# Designing an antibody Fv against a Chloroflexota acylphosphatase

The target is an acylphosphatase from Chloroflexota: MNNNSLLPENKQIHLFIDGRVQEVGFRYFVYDFAQQNGLSGWVRNRSNGQVEVLAEGSTEALTNLLNLVKQGPSSSVVTEIKFEWSDAERRYSQFSMLVTE

The starting Fv, numbered sequentially along each chain, is: VH: QVQLEQSGAEVKKPGSSVKVSCKASGPSDGYGGISWVRQAPGQGLEWMGRISTEYGFKNYAQKFQGRVTFTADKSTATSYMELRSLKSEDTAVYYCARIDFRHDGLSMKVWGLGTTVTVSS VL: DIVMTQSPLSLPVIPGEPASISCRSSQSLLGDNGATYLDWYLQKPGQSPQLLIYLVSNRASGVPDRFSGSGSGTDFTLTISRVEAEDVGVYYCLQLTQAPTYTFGGGTKLEIK

Backbone model:
């Protein structure tokens, strides 16, 4: 790295969460975590039954998000999580809930 | 079916703190929380913030940021609101209300009876 | 914070006649998820508030059909088609956007006469 004085602080995680995960408060569960931990990005329901999250922030906060989502809120049943890490796009100034897609 | 029982009335001196409890009983499903709302004598309703009861995530209204703390004890189904550095204008009835995050709802569907806090010297 | 302005402040009504209460927000209440976060609450004398209407127009469980909500954007209305004596109290609108602070309107006191 030409300028080794700093490393990127922000990373991105993109999550697809399967199970009984809609209509159980999952999006607000993610939203509240994101607000409390300074994450940006979004959460939405998918028409196929998934919950989809794109979040940007510190690796520590995103790792905590991933671990928390594996549990889910108490009325949910999480059966699978597909996720991918990447460098932050830095396009999000807040964390939003989006329309179902 | 959910019922909310609040702690009893309190009389406090300026500069002190108060901690109001809100115990939930009855069935609960889904991710939910407790909102705190106050009403000064002869005045309207004022939202103070909310807490998720399962994970303790908190949102404080801007006006109360730094003066109020919400906590929740999952084992006793009890939530708490602590307001510090009390002033006479904090004299009010303090309500807790249950929210249910299912179906994009944030509405306060079940309310406690309120806890009167009087701040006087 | 979003400012919620209710009118009128006081609304005397003859039983059996309609009543209408207005609520205006300082900015749109349409959320990023397409929902409009506007509730109506009634506080009867000596009681805790109770939910009447959520998401603009949906009646809460047990709320009579004579109550209806409408509106969009920044302008919202609660309508009571035929006022009954048990409807007295103070009506509050509440915005519940995804912003950090929810804001009540100042209240409208509905009274008989």
């Amino acid at each position: 790295m030409n300028n080794n004085s700093l490393l990127p602080e922000n990373k991105q995680i993109h999550l697809f969460i399967d199970g009984r995960v809609q209509e159980v408060g999952f999006r607000y569960f993610v939203y509240d975590f994101a607000q409390q931990n300074g994450l940006s990005g979004w959460v939405r329901n998918r028409s196929n039954g998934q919950v989809e999250v794109l979040a940007e922030g510190s690796t520590e906060a995103l790792t905590n998000l991933l671990n928390l989502v594996k549990q889910g809120p108490s009325s949910s049943v999480v059966t699978e999580i597909k996720f991918e890490w990447s460098d932050a796009e830095r396009r999000y100034s807040q964390f939003s809930m989006l329309v179902t897609e | 079916q959910v019922q909310l029982e609040q702690s009893g009335a309190e009389v406090k001196k300026p500069g002190s703190s108060v901690k109001v409890s809100c115990k939930a009983s009855g069935p609960s499903d889904g991710y939910g929380g407790i909102s705190w709302v106050r009403q000064a004598p002869g005045q309207g309703l004022e939202w103070m913030g909310r807490i998720s009861t399962e994970y303790g995530f908190k949102n404080y209204a801007q006006k109360f940021q730094g003066r109020v703390t919400f906590t929740a004890d999952k084992s006793t189904a009890t939530s708490y609101m602590e307001l510090r550095s009390l002033k006479s204008e904090d004299t009010a009835v303090y309500y807790c209300a249950r929210i249910d995050f299912r179906h994009d709802g944030l509405s306060m569907k079940v309310w406690g009876l309120g806890t009167t806090v009087t701040v006087s010297s | 914070d979003i400012v919620m302005t209710q009118s009128p402040l006081s609304l005397p009504v003859i039983p059996g006649e309609p009543a209408s209460i207005s609520c205006r927000s300082s900015q749109s209440l349409l959320g990023d998820n397409g929902a409009t976060y506007l509730d109506w609450y009634l506080q009867k004398p000596g009681q805790s508030p109770q939910l009447l209407i959520y998401l603009v127009s949906n009646r809460a469980s047990g709320v009579p059909d004579r109550f209806s909500g409408s509106g969009s954007g920044t302008d919202f209305t609660l309508t009571i088609s035929r006022v009954e004596a048990e409807d007295v109290g103070v009506y509050y609108c509440l915005q519940l956007t995804q912003a950090p602070t929810y804001t009540f309107g100042g209240g409208t006191k509905l009274e008989i006469k």

All structures and effects on binding described here are computed predictions, not measurements.

## The heavy-chain loops and the target helix

The short version for the first design, heavy F57Q/light D32N: likely far worse binding than the template (the best design so far, here the starting Fv). Heavy Phe57 normally rests against target Asp32, Phe33, Gln36 and Leu68, while light Asp32 hydrogen-bonds to target Ser96. The variant has no reliable pose. Glutamine may suit the partly hydrophobic patch poorly, but the two swaps cannot be separated here.

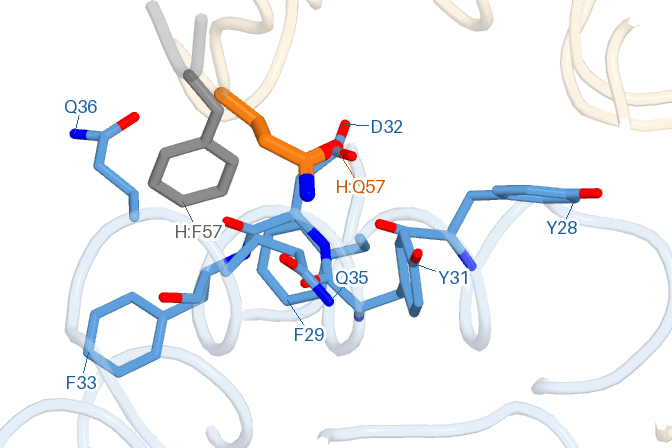
Heavy F57Q overlaid on the earlier pose near target Asp32, Phe33 and Gln36, with the old side chain gray, the new one orange and target residues blue. Here and below, any dashes link polar atoms that lie close in one sampled model; the discussion ignores those that don't recur across predictions.

Following heavy F57V/L106D, the antibody is predicted to bind far more weakly. Valine is hydrophobic but lacks the reach of heavy Phe57, and aspartate puts a charge where heavy Leu106, in CDR-H3, lies against target Tyr28. Either could explain why no dependable pose emerges.

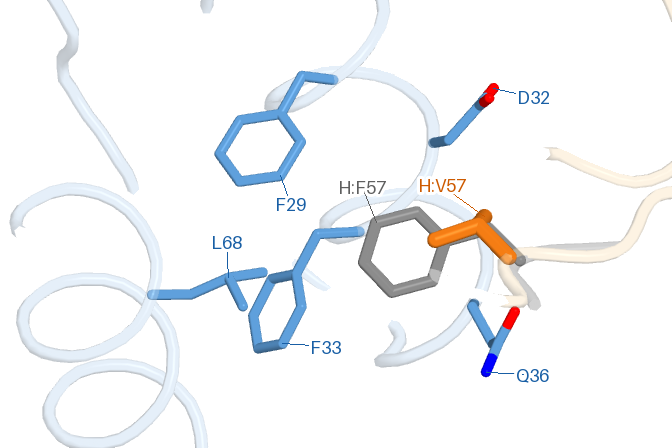
Heavy F57V overlaid on the earlier pose near target Asp32, Phe33 and Leu68.

Applied to the template, heavy G30S/light A99P is predicted to benefit binding. In CDR-H1, heavy Gly30 only grazes target Ser74 and Ser75, whereas serine packs against target Val24, and neighbouring heavy Tyr31 gains a backbone hydrogen bond to target Ser75. Light residue 99 stays marginal to target Tyr31, and light Asn33 loses its packing on target Met97. Both swaps restrict backbone freedom and may steady their loops. The pair enters the template.

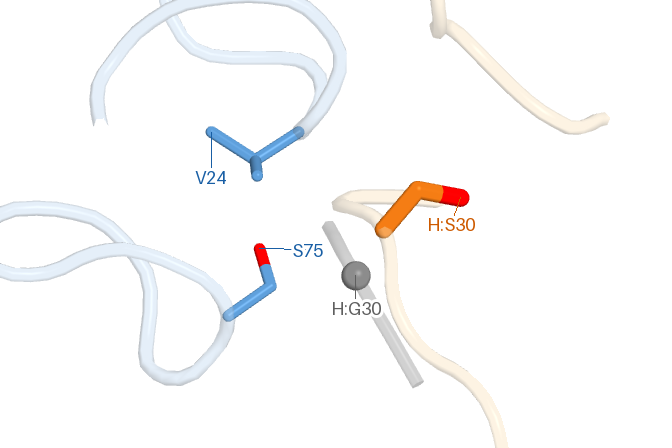
Heavy G30S beside target Val24 and Ser75.

Predicted affinity following heavy Y31F/Y55R falls sharply. Heavy Tyr31 nestles among target Gly25, Tyr28, Phe29 and Pro73 and hydrogen-bonds to target Asp32; phenylalanine, lacking the hydroxyl, holds no stable contact. Arginine keeps the packing of heavy Tyr55 on target Phe29 and Leu68 but loses its hydrogen bonds to target Gln71 and Gly72. The pose shifts, perhaps because two polar anchors disappear together.

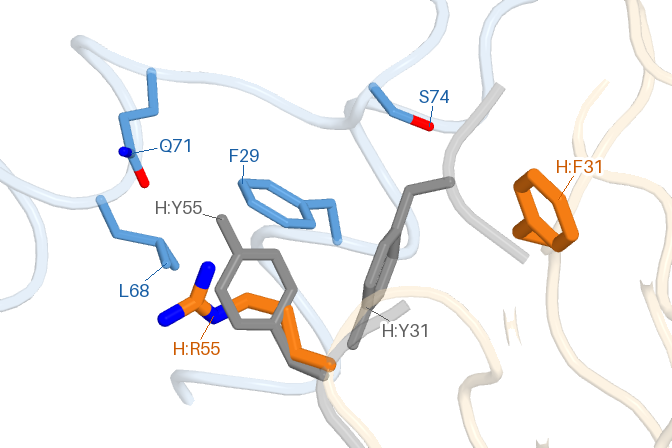
Heavy Y31F/Y55R near target Phe29, Leu68 and Gln71, with the old binder overlaid on the new pose.

## CDR-L1 and the heavy-chain aromatics

The short version for light N33D: likely worse binding. Like asparagine, aspartate forms a backbone hydrogen bond with target Met97 and packs on target Leu98. Elsewhere, heavy His103 loses touch with target Glu23. A charge beside hydrophobic residues may be unwelcome, but the local contacts offer no explanation.

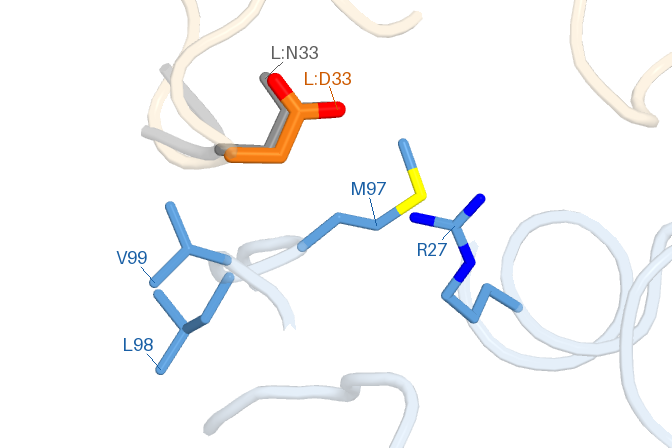
Light N33D beside target Met97, Leu98 and Val99.

Following heavy Y55H/light G34D, the antibody is expected to bind more weakly. Histidine still meets target Phe29 and Leu68 but, like arginine, lacks the hydrogen bonds to target Gln71 and Gly72, which may need tyrosine's long reach. Light Gly34 brushes target Val99, whereas aspartate makes no lasting contact, and adjacent light Asn33 loses its backbone bond to target Met97. Either site could be responsible.

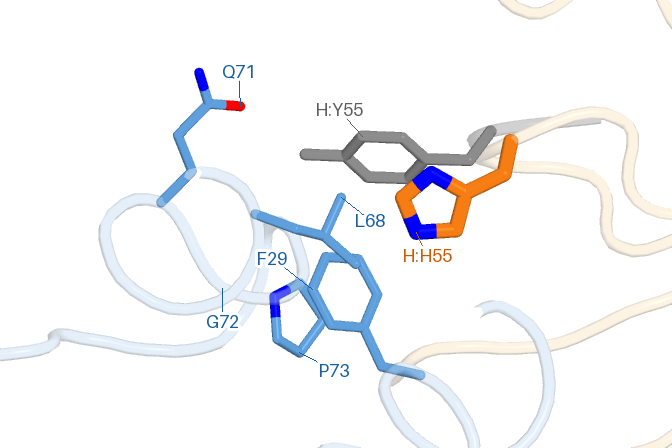
Heavy Y55H near target Phe29, Leu68, Gln71 and Gly72.

Applied to the template, heavy F101W/light G34I is predicted to be detrimental. Tryptophan keeps the CDR-H3 contact with target Tyr28 and adds target Gly25, while isoleucine reaches target Ser96. Despite these and other gains, heavy Tyr31, Glu54 and Tyr55 each lose a contact with the target's Gly72–Ser75 loop. The added bulk may ease the antibody away from that loop.

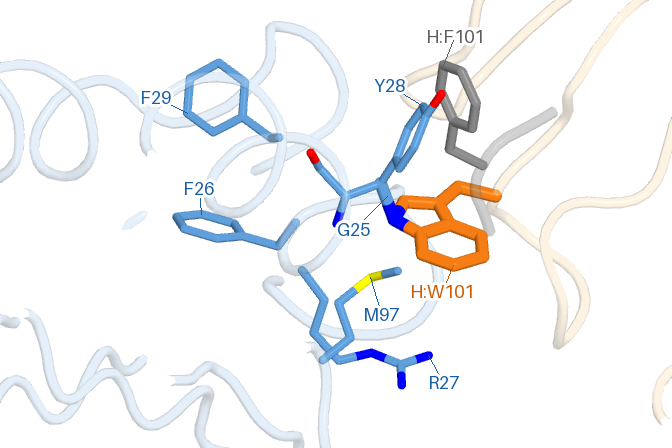
Heavy F101W beside target Gly25 and Tyr28.

## The surface around target Asp32

Computed affinity following heavy R50L drops steeply. Heavy Arg50, in CDR-H2, forms a salt bridge with target Asp32, and without it no credible pose is found. This lone swap suggests that the carboxylate needs a positive partner, which leucine cannot supply.

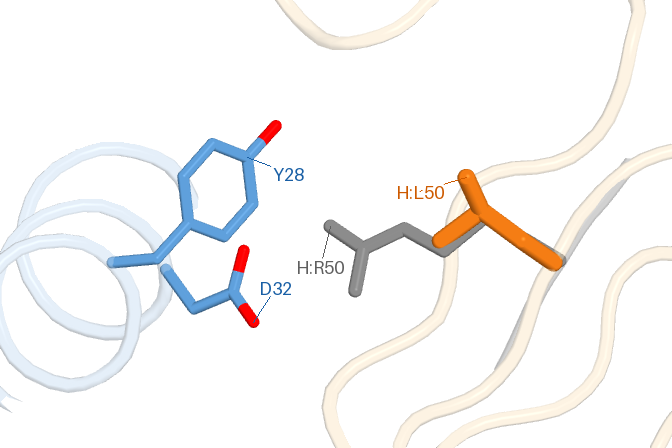
Heavy R50L overlaid on the earlier pose near target Tyr28 and Asp32.

The short version for heavy Y31D/light P100T: likely far worse binding. Aspartate removes the ring of heavy Tyr31 and brings a like charge toward target Asp32. Light Pro100 only skims target Tyr31, so the heavy swap is the likelier reason for the unresolved pose, though proline may also shape CDR-L3.

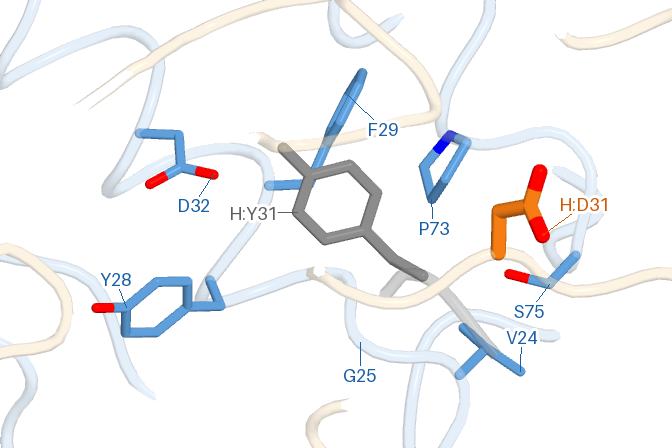
Heavy Y31D overlaid on the earlier pose near target Tyr28, Phe29 and Asp32.

Following heavy F57N, the antibody is predicted to bind far more weakly. This swap isolates heavy Phe57, which in the current template covers target Asp32, Phe33 and Gln36. The variant has no trustworthy pose, suggesting that a small amide cannot replace a broad ring against this helix.

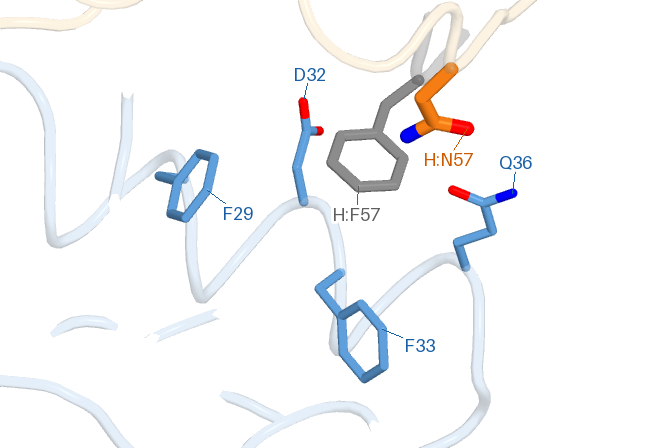
Heavy F57N near target Asp32, Phe33 and Gln36.

Applied to the template, heavy Y31R/light P99V is predicted to be highly detrimental. Arginine could in principle pair with target Asp32, but it lacks the ring that heavy Tyr31 sets against target Tyr28 and Phe29. Valine replaces a peripheral proline that may stiffen CDR-L3. With no settled pose, their contributions remain uncertain.

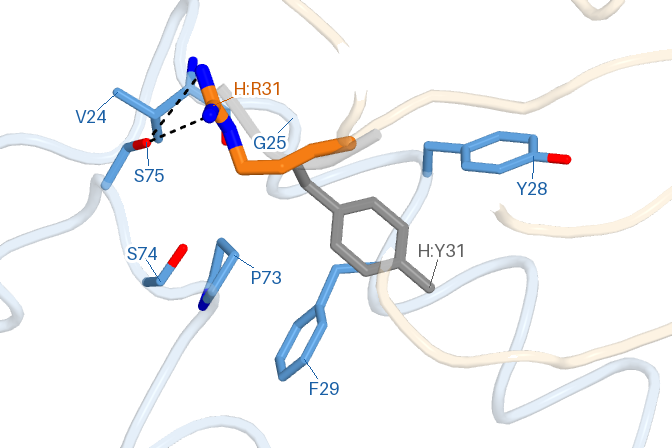
Heavy Y31R near target Tyr28, Phe29 and Pro73.

## CDR-H3 and its neighbouring loops

Predicted affinity following heavy K58R/F101L decreases greatly, and the pose becomes unreliable. Heavy Lys58 sits at the fringe of target Gln36, and arginine preserves its charge. Losing the aromatic contact of heavy Phe101 with target Tyr28 is therefore the more plausible cause, although it is not isolated.

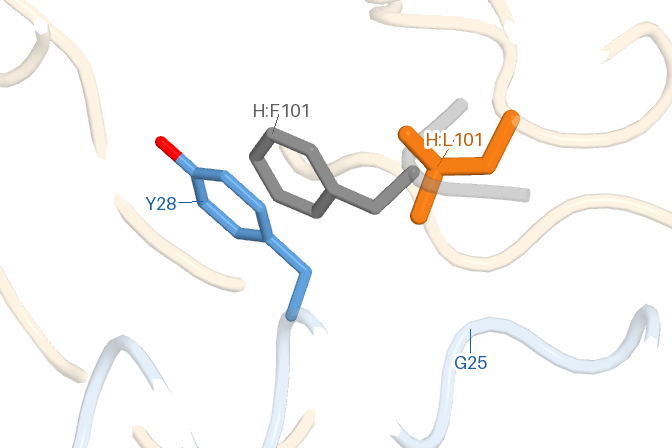
Heavy F101L overlaid on the earlier pose near target Gly25 and Tyr28.

The short version for heavy F101Y/H103G: likely better binding. Tyrosine keeps a ring on target Tyr28. Where heavy His103 merely leans on target Glu23, glycine forms backbone hydrogen bonds to target Glu23 and Arg27, perhaps because it lets the loop approach more closely. Light Asn33 also regains its packing on target Met97. Both swaps join the template, with the credit undivided.

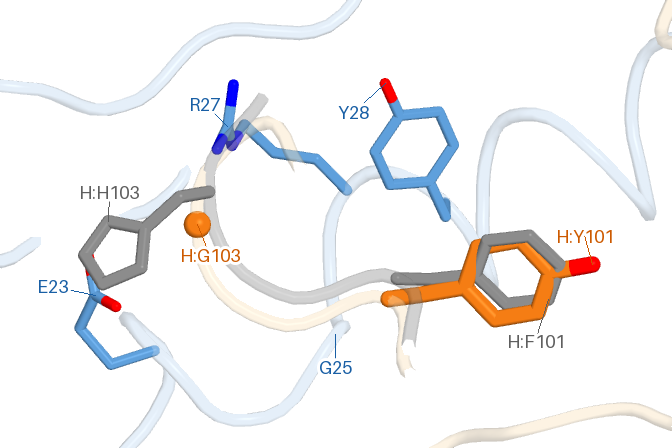
Heavy F101Y/H103G beside target Glu23, Arg27 and Tyr28.

Following heavy Y31H/E54D, the antibody is expected to bind more weakly. Histidine sustains none of the contacts of heavy Tyr31. Heavy Glu54 packs on target Pro73 and Ser74 and hydrogen-bonds to both the backbone and side chain of that serine; the shorter aspartate keeps only the side-chain bond. Both replacements seem to lack the necessary reach.

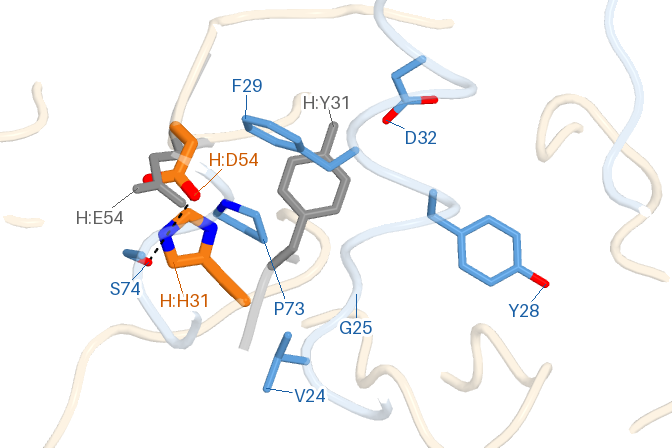
Heavy Y31H/E54D near target Tyr28, Asp32, Pro73 and Ser74.

Applied alone, heavy F57Q is predicted to be severely detrimental. Glutamine leaves target Asp32, Phe33 and Gln36 and hydrogen-bonds to target Asn37 instead. The pose shifts, bringing heavy Tyr55 onto target Phe33 and drawing CDR-H1 off target Val24. The phenylalanine thus appears to hold the antibody in register, and its loss could account for the first design's result.

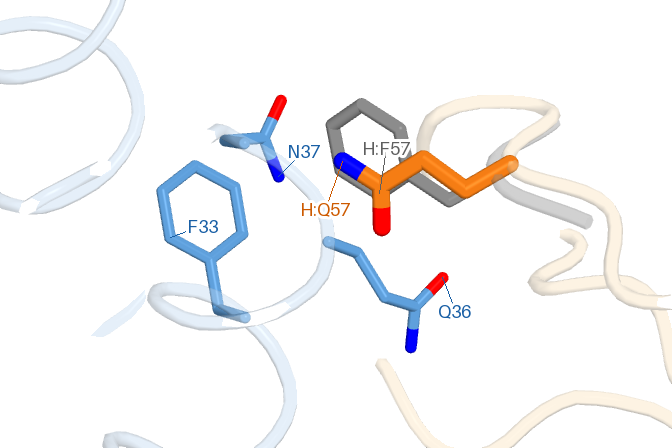
Heavy F57Q near target Phe33, Gln36 and Asn37, with the old binder overlaid on the new pose.

## The light-chain loops

Computed affinity following light N33D, now on the updated template, is roughly maintained. The backbone bond to target Met97 and packing on target Leu98 persist, though packing on the methionine goes, as does the salt bridge from heavy Asp104 to target Arg27. The contacts do not explain why the earlier penalty disappears. The template keeps asparagine.

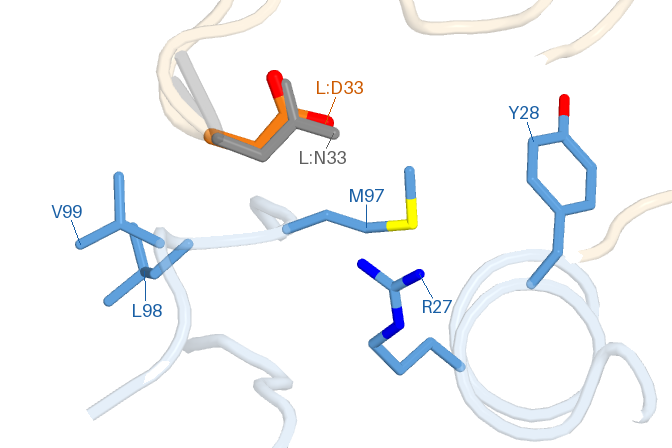
Light N33D near target Arg27, Met97 and Leu98.

The short version for light P100L: likely better binding. In this template, light Pro100 packs on target Tyr31, and leucine touches both that residue and target Tyr28. The longer hydrophobic side chain plausibly covers more of the two rings. This single swap is carried forward.

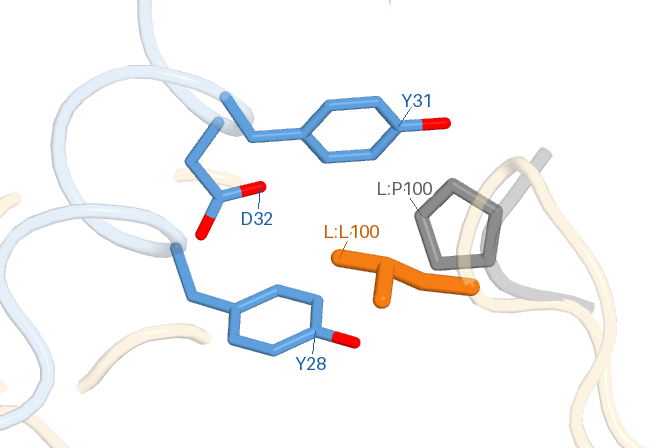
Light P100L beside target Tyr28 and Tyr31.

Following light D32N, the antibody is predicted to bind more weakly. Light Asp32 hydrogen-bonds to target Gln94 and Ser96, whereas asparagine retains only its contacts with the serine. The carboxylate, with two accepting oxygens, seems better able to engage both.

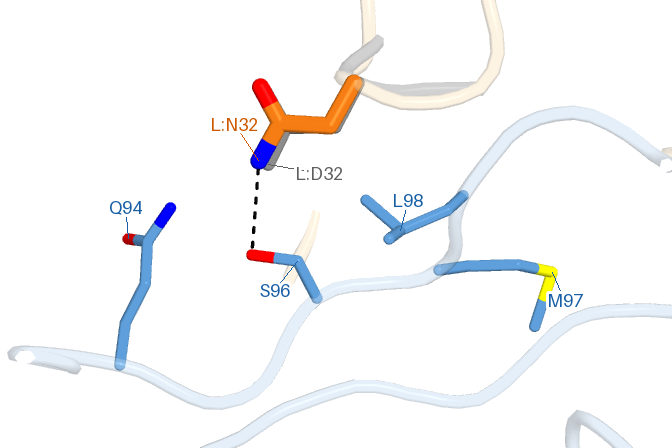
Light D32N beside target Gln94 and Ser96.

## What the target wants from a binder

The best design combines heavy G30S/F101Y/H103G with light A99P/P100L. It has a confidently modelled interface and is predicted to bind far better than the starting Fv.

Its sequence is: VH: QVQLEQSGAEVKKPGSSVKVSCKASGPSDSYGGISWVRQAPGQGLEWMGRISTEYGFKNYAQKFQGRVTFTADKSTATSYMELRSLKSEDTAVYYCARIDYRGDGLSMKVWGLGTTVTVSS VL: DIVMTQSPLSLPVIPGEPASISCRSSQSLLGDNGATYLDWYLQKPGQSPQLLIYLVSNRASGVPDRFSGSGSGTDFTLTISRVEAEDVGVYYCLQLTQPLTYTFGGGTKLEIK

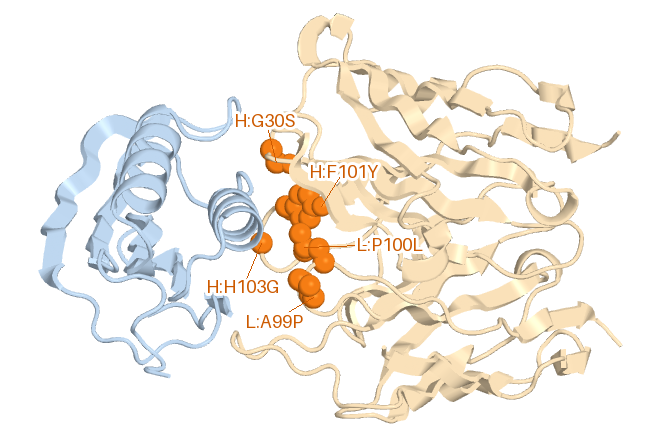
The final complex, with the target pale blue, the binder pale orange and side chains that differ from the start as orange spheres.

The predictions favor aromatic and hydrophobic cover for the target helix spanning Arg27 to Gln36. Heavy Phe57 lies over target Phe33, heavy Tyr101 and Leu106 meet target Tyr28, and light Leu100 spans target Tyr28 and Tyr31. Target Asp32 takes a salt bridge from heavy Arg50 and a hydrogen bond from heavy Tyr31. The evidence is cleanest for heavy Arg50, heavy Phe57 and light Leu100, each tested by a single swap.

Around this core, the predictions favor heavy Tyr55 and Glu54 reaching the target's Gly72–Ser74 stretch, heavy Gly103 and Asp104 engaging target Arg27, and light Asp32 bridging target Gln94 and Ser96. Heavy Ser30 and light Pro99 are favored as a pair.

They argue against an amide at heavy 57, leucine at heavy 50 and neutralizing light Asp32. Replacing heavy Tyr31, heavy Tyr55 or light Gly34, or putting leucine or tryptophan at heavy 101, also looks unfavorable, although these changes appear only in paired swaps.